Mutants of a Minibinder for an ESAT-6-like Protein

The target is an ESAT-6-like protein from Bacillota.

Target sequence: MAEVVGMSLDEVLNAAKRLRANAASLDDLNVSLNNLRGPLEEAWQAEAGDAASARVDRLALKLKQMSENLISIAEWAEKTEAAFEDYNNRAASVFNGN

Starting minibinder, the first template: MEEKKERGEEKREKREEKREKARKELKKLEAEMTKLLKEVKDNVIKLYKLLNKLYGENGFPSPGDIDKDVDFLFELFEEVREELKELLE

Modelled complex:
């Protein structure tokens, strides 16, 4: 019973770590996407190239927002886990006479 | 005359080569992005289910703000998929 609860708290922290890794991967893809802007502008005509570049800009912004949201979700999960541990530590302290 | 015609054709061919190269890079990026977005969605869903199961009945801090972040993330997810489809069409 105690091991199952402890494993669940570890699972929360591990899930947060995976989201942070996903955010880093999104940032890497965003770099790759931004590197395509130049080739797209060279490959297409002026107006068509501008439209493709504008789509790249919108996509890059959405990927950045997604990365930031994953960090926010990971931070929330980490704070929730920390609050649970703090609550348990306070309960143990009261029991031990603090 | 013949020289002018060949220069025009070479410029057209080089532009077509740039377009084909750009399309190949976009397809490669789209495949990588699609795989990553699926992993992101799966990981967020797993975390959300774990937190709801673990903390939903225990009176821990409300996930109200996280619900908004998750909703926004999934909206971005669909928008990214649509933008990728339009770029590849």
């Amino acid at each position: 019973m105690a091991e199952v609860v402890g494993m669940s708290l570890d699972e929360v922290l591990n899930a947060a770590k995976r989201l942070r890794a996903n955010a880093a991967s999104l940032d890497d893809l965003n770099v790759s996407l931004n590197n395509l802007r130049g080739p797209l502008e060279e490959a297409w005509q002026a107006e068509a190239g501008d439209a493709a570049s504008a789509r790249v800009d919108r996509l890059a912004l959405k990927l950045k927002q997604m990365s930031e949201n994953l960090i926010s979700i990971a931070e929330w999960a980490e704070k929730t886990e920390a609050a649970f541990e703090d609550y348990n530590n306070r309960a143990a302290s009261v029991f031990n006479g603090n | 005359m013949e020289e002018k015609k060949e220069r025009g054709e070479e410029k057209r061919e080089k532009r077509e080569e740039k377009r084909e190269k750009a399309r190949k890079e976009l397809k490669k990026l789209e495949a990588e992005m699609t795989k990553l977005l699926k992993e992101v969605k799966d990981n967020v869903i797993k975390l959300y289910k774990l937190l709801n199961k673990l903390y939903g009945e225990n009176g821990f801090p409300s996930p109200g703000d996280i619900d908004k972040d998750v909703d926004f993330l999934f909206e971005l997810f669909e928008e990214v998929r649509e933008e990728l489809k339009e770029l590849l069409e």

All the structures and binding outcomes described here come from computation; none has been measured.

What happens when helix 2 of the binder becomes more polar, in the mutant L73N/L76Q? In the template, L73 lies against target residues M66 and L70, and L76 against K62, Q65 and M66.

Result: Predicted binding hardly changes, and the template stays. N73 keeps only a marginal contact with target Q65, while Q76 still meets K62. The lost contacts with M66 and L70 would suggest a penalty, so the contacts don't explain this result.

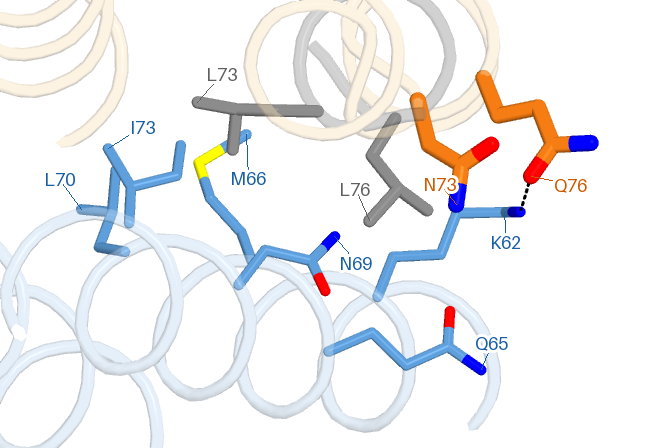
Close-up of L73N and L76Q, with the old side chains gray, the new ones orange and target residues K62, Q65, M66, N69, L70 and I73 blue. In every panel, a dashed line is a polar contact in that particular model; a bond that most other predictions lack is treated as absent in the text.

Next, two replacements on helix 1 of the binder: R15E/N43F. R15 sits at the edge of the interface, only lightly touching target residues E42, A43 and Q45. N43 lies against target R18 and hydrogen-bonds to target N22. How does this mutant fare?

Result: It is expected to hurt, so the template is kept. E15 has no lasting contact, and F43 still meets R18 but no longer bonds to N22. Phenylalanine's side chain can't hydrogen-bond, which may matter here, though E15 also puts a negative charge near target E42. The pair can't be separated.

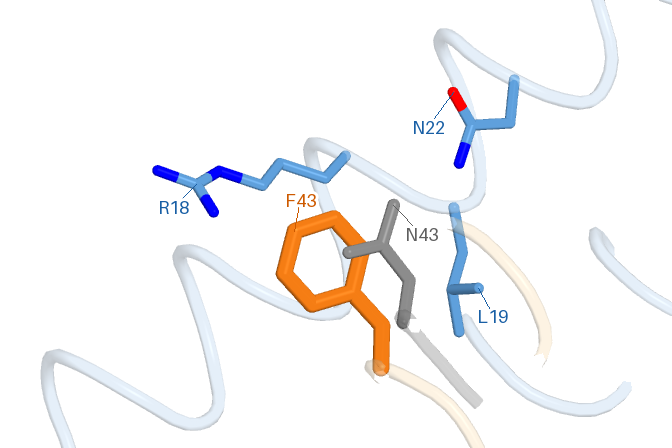
Close-up of N43F, with target residues R18, L19 and N22.

The mutant R23L/L54M changes two more helix 1 positions. R23 of the binder rests on target W44, and L54 touches target S8. Does a shorter, uncharged side chain at 23, with a more flexible one at 54, change the prediction?

Result: Not noticeably; the template stays. L23 still covers W44, so the arginine's charge seems unnecessary for that contact. M54 reaches target residues L9, V12 and F84, yet these extra apolar contacts bring no predicted gain.

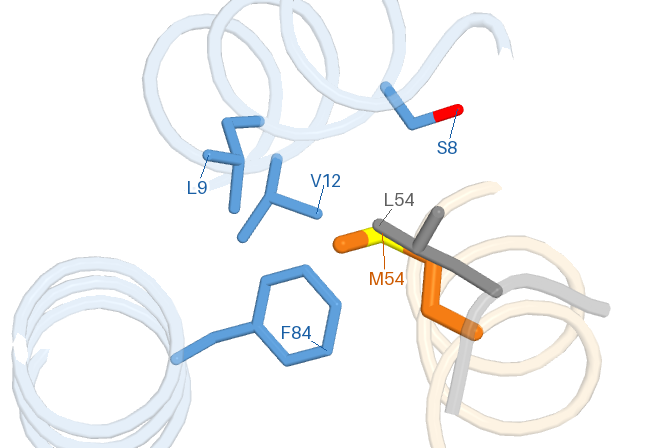
Close-up of L54M, with target residues S8, L9, V12 and F84.

What if two neighbors on helix 1 change together, as N43H/V44D? Binder N43 meets target R18 and hydrogen-bonds to target N22, while V44 sits against target L19.

Result: The modelled interaction gets weaker, and the template is unchanged. H43 now hydrogen-bonds to R18 instead of N22. D44 gains a bond to N22 and touches L19 and L70. New polar contacts evidently don't rescue this mutant; a likely cost is placing a charged aspartate beside those two leucines, but H43 may share the blame.

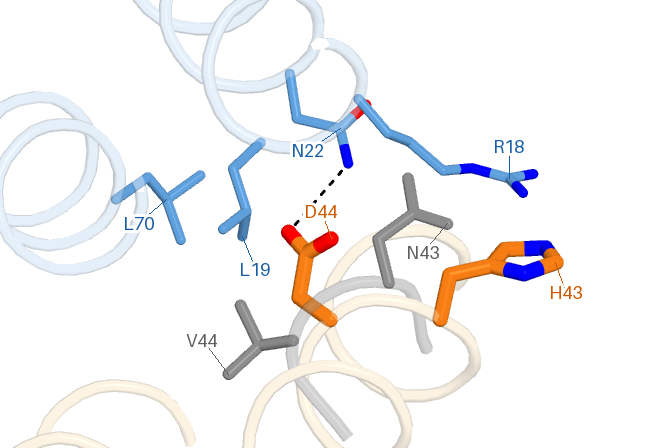
Close-up of N43H and V44D, with target residues R18, L19, N22 and L70.

The mutant L36A/L73P trims one side chain on helix 1 and puts a proline into helix 2. Binder L36 lies among target residues S25, L26 and L29; L73 lies against M66 and L70. Is the loss of both leucines costly?

Result: Predicted binding stays about level, so the template is retained. A36 only grazes L26 and L29, and P73 makes no steady contact. A loss might be expected from so much missing apolar surface, and proline usually disturbs helices, but the contacts give no reason for the even outcome.

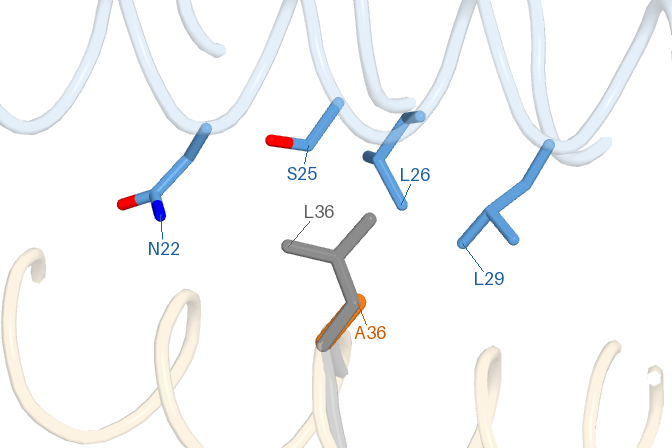
Close-up of L36A, with target residues N22, S25, L26 and L29.

Now consider E32M/L50V, both on helix 1. Binder E32 has only a slight contact with target L29, while L50 lies against target residues E11 and V12. Does exchanging a charge for an apolar side chain at 32, and shortening the one at 50, matter?

Result: It makes no clear difference to the prediction, and the template remains. M32 settles more fully against L29, and V50 keeps both of its contacts. Valine is smaller than leucine but still apolar, which probably explains why it is tolerated.

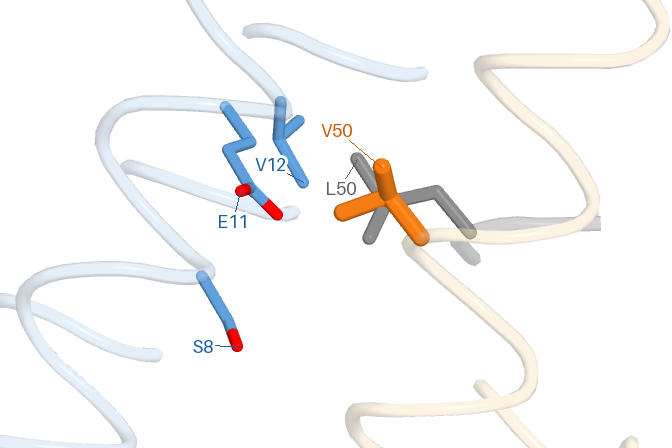
Close-up of L50V, with target residues S8, E11 and V12.

In the mutant R19Y/R23K, two arginines on helix 1 are replaced. R19 hydrogen-bonds to the backbone of target A43 and lies against A43 and W44; R23 also covers W44. How much depends on them?

Result: Little, it appears: the modelled interaction is about as strong as before, and the template stays. Y19 loses the hydrogen bond but still covers A43 and W44, perhaps because its aromatic ring is large enough. K23 makes no steady contact with the target.

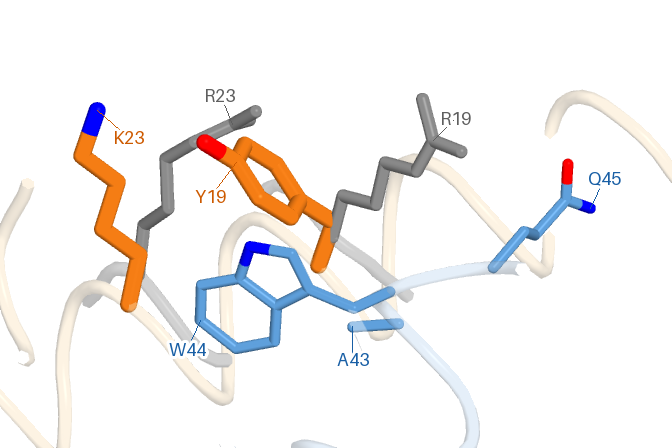
Close-up of R19Y and R23K, with target residues A43, W44 and Q45.

The mutant R23M/D69L removes a charge from each helix. On helix 1, R23 rests on target W44. On helix 2, D69 lies against target I73, an apolar residue. What does the prediction say?

Result: This mutant is predicted to improve binding, and it becomes the new template. M23 still covers W44. L69 touches target S72 and I73, and its backbone hydrogen-bonds to target N69. Leucine probably suits I73 better than a charged aspartate does. R23L had little effect earlier, but in another pairing, so credit for the gain remains shared.

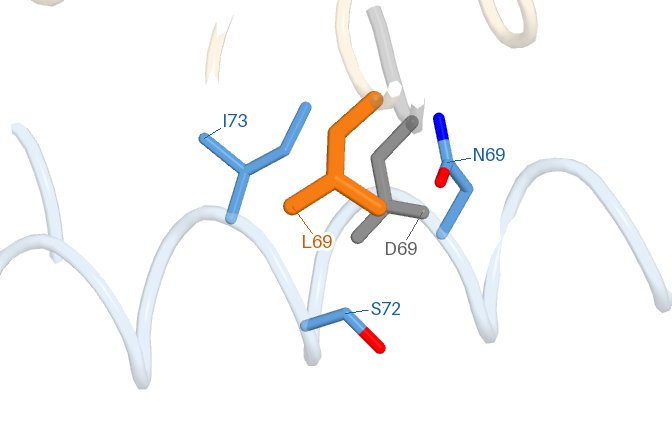
Close-up of D69L, with target residues N69, S72 and I73.

From this template comes R15Q/L36Y, again on helix 1. R15 touches target residues A43 and Q45, and L36 is surrounded by N22, S25, L26 and L29. Can a neutral side chain at 15 and an aromatic one at 36 do as well?

Result: The mutant is predicted to impair binding, and the template is kept. Q15 hydrogen-bonds to the backbone of target E42 and A43, but Y36 keeps only S25 and L29. Since L36A lost contacts without a clear penalty, lost contact alone is a poor explanation; tyrosine's bulk may be the problem, though R15Q could contribute.

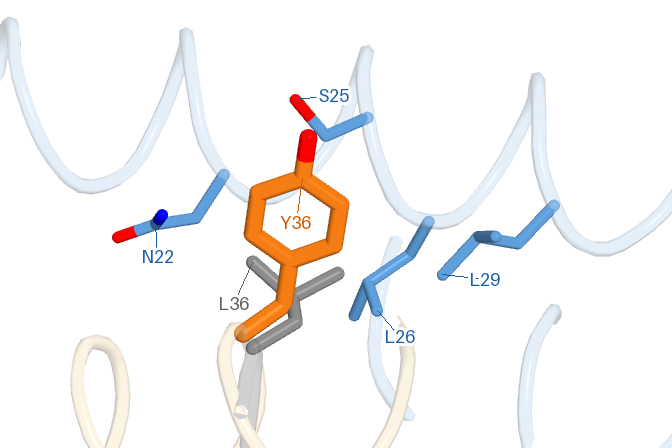
Close-up of L36Y, with target residues N22, S25, L26 and L29.

L29I/F60L exchanges apolar side chains for other apolar ones. Binder L29, on helix 1, touches target residues L29, S32 and L33. F60, in the loop between the helices, meets A83, F84 and Y87. Does shape matter here?

Result: Hardly, by this prediction, and the template stays. I29 keeps only S32, and L60 keeps only F84. Both positions remain apolar, which may be enough to offset the narrower contacts.

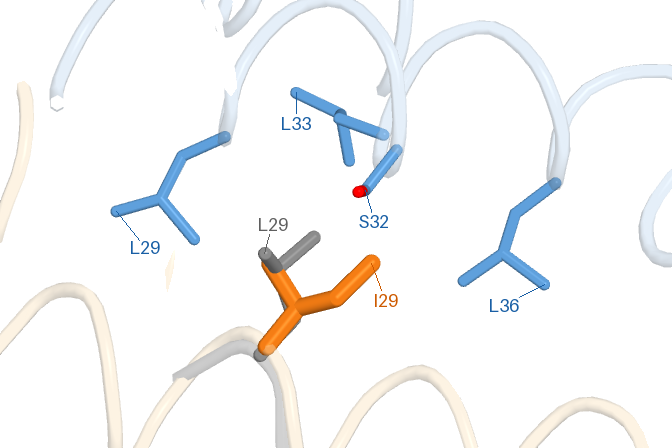
Close-up of L29I, with target residues L29, S32, L33 and L36.

Helix 2 is altered at two places in the mutant L76F/E83D. Binder L76 lies against target residues Q65 and M66. E83 forms a salt bridge with target R58 and touches L59 and K62. Will a larger ring and a shorter acid serve?

Result: The replacements are expected to hurt, and the template is retained. F76 keeps the same two contacts, and D83 pairs with both R58 and K62 but leaves L59. The direct contacts give no clear cause; the added bulk of phenylalanine is one possibility.

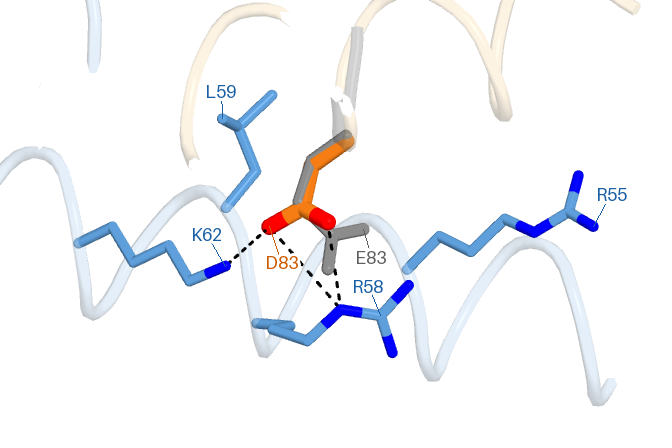
Close-up of E83D, with target residues R55, R58, L59 and K62.

Two apolar side chains become smaller in V44A/F77I. V44, on helix 1, sits against target L19, and F77, on helix 2, against target M66. Does the interface lose by it?

Result: No, the modelled interaction gets stronger, and this mutant becomes the template. A44 has only a faint contact with L19, while I77 still covers M66. Smaller side chains may fit better here, but the contacts don't show why, nor which replacement deserves the credit.

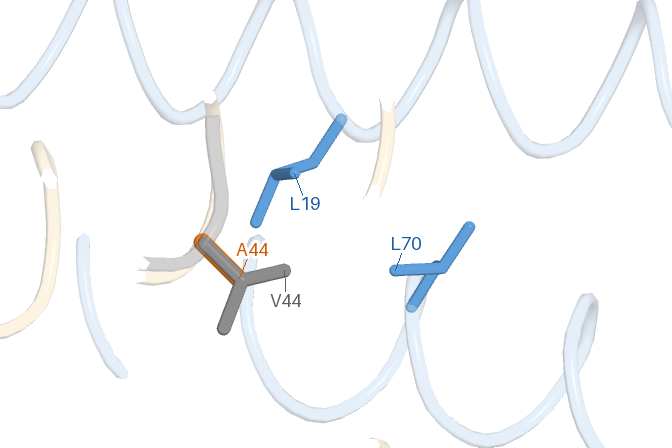
Close-up of V44A, with target residues L19 and L70.

The mutant L54T/D65E pairs a change near the end of helix 1 with one at the start of helix 2. L54 lies against target residues L9 and F84; D65 has only a marginal contact with target W76. What follows?

Result: Predicted binding is essentially unchanged, and the template stays. T54 turns from L9 and F84 to S8, while E65 keeps the same faint contact with W76. E65 carries the same charge as D65, so little change there is unsurprising.

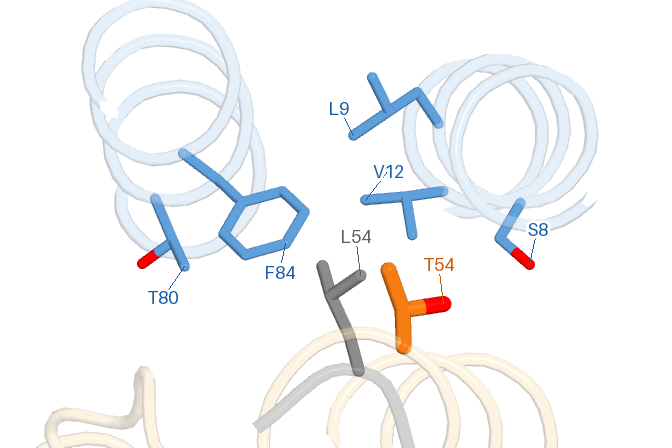
Close-up of L54T, with target residues S8, L9, V12, T80 and F84.

L54T appears again in R19K/L54T, now beside a different partner. Binder R19 hydrogen-bonds to the backbone of target A43 and touches that residue; L54 meets target L9 and F84. Is this combination any different?

Result: It too comes out roughly equal to the template, which is kept. K19 still touches A43 and gains a salt bridge with target E47, as opposite charges allow. T54 again meets S8. Position 54 looks tolerant in both pairings.

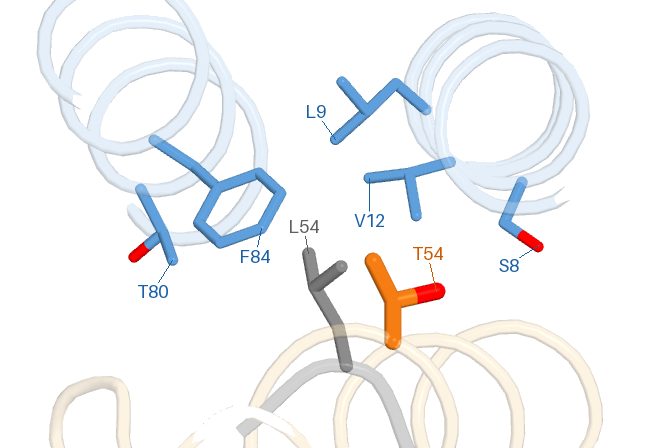
Close-up of L54T beside R19K, with target residues S8, L9, V12, T80 and F84.

What if a charge enters the middle of helix 1, as in V40E/I77L? Binder V40 lies against target N22 and L70; I77, on helix 2, against M66.

Result: The modelled interaction becomes much weaker, and the template stands. L77 keeps its contact with M66. E40 touches N22, L26 and L70, so contact isn't lost, but a negative charge sits poorly beside two leucines. That is the likelier cause, although I77L is not tested alone.

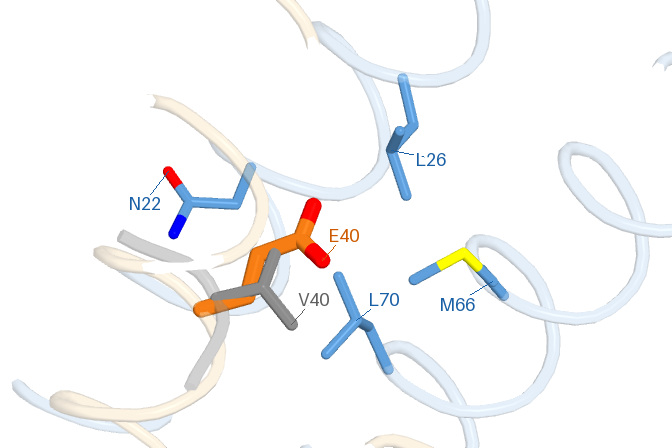
Close-up of V40E, with target residues N22, L26, M66 and L70.

The mutant M23K/Y55M returns to helix 1. M23 covers target W44, and Y55 lies among target residues W76, T80 and F84. How much do these contacts count?

Result: The prediction barely moves, so the template remains. K23 has no steady contact, and M55 keeps only W76. Methionine is still apolar, which may help it stand in for tyrosine, while position 23 again accepts lysine.

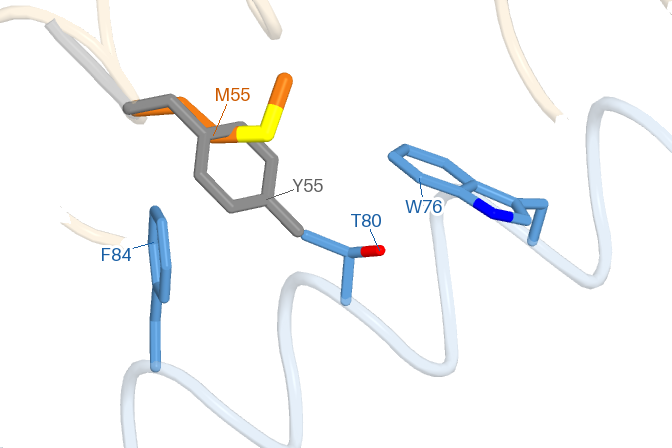
Close-up of Y55M, with target residues W76, T80 and F84.

Finally, I66L/E83S changes helix 2. Binder I66 touches target residues I73 and W76; E83 forms a salt bridge with target R58 and also touches L59. Is that charge needed?

Result: Apparently not, since predicted binding is about the same; the template is kept. L66 still meets W76, and S83 still touches L59, but uncharged serine can't form the salt bridge. Neighboring contacts may compensate.

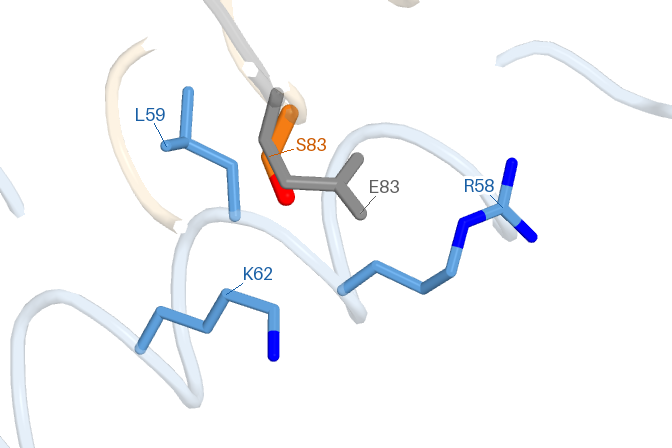
Close-up of E83S, with target residues R58, L59 and K62.

The best design overall is therefore the starting binder with R23M/D69L/V44A/F77I, and it is predicted to bind far more strongly than the start.

Final sequence: MEEKKERGEEKREKREEKREKAMKELKKLEAEMTKLLKEVKDNAIKLYKLLNKLYGENGFPSPGDIDKLVDFLFELIEEVREELKELLE

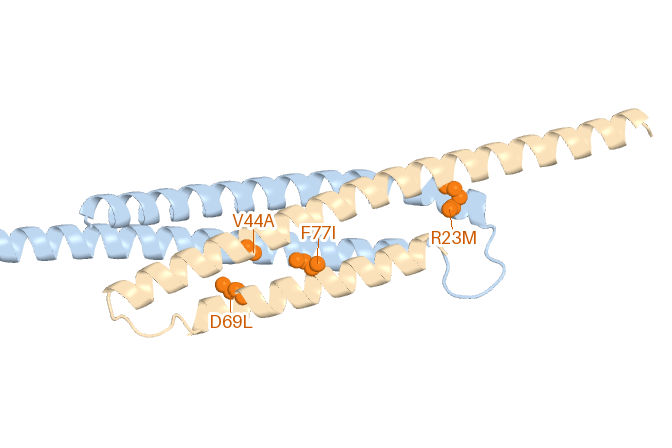
The whole final complex, with the target pale blue, the binder pale orange and the side chains that differ from the start shown as orange spheres.

What does this target want from a binder? The predictions favor two helices offering a mostly apolar face. On helix 1, binder residues L26, L29, M33, L36, V40, L47 and L51 meet target leucines and their neighbors; on helix 2, I66, L69, L73, I77 and V80 cover target residues such as I73, L70, M66 and L63. Apolar side chains suit these places, though several single positions tolerate change. At 44 a small apolar residue appears in a better mutant and aspartate in a worse one. Charge at 40 looks most worth avoiding, and tyrosine at 36 is doubtful. N43, which bonds to target N22, is best left alone, since both mutants that replace it do worse, always with a partner. Around the rim, K18 pairs with target E42 and E79 with K62, matching opposite charges. R19 and E83 also make polar contacts, but some replacements there cost little. Because every mutant combines two replacements, these lessons remain leads, not proofs.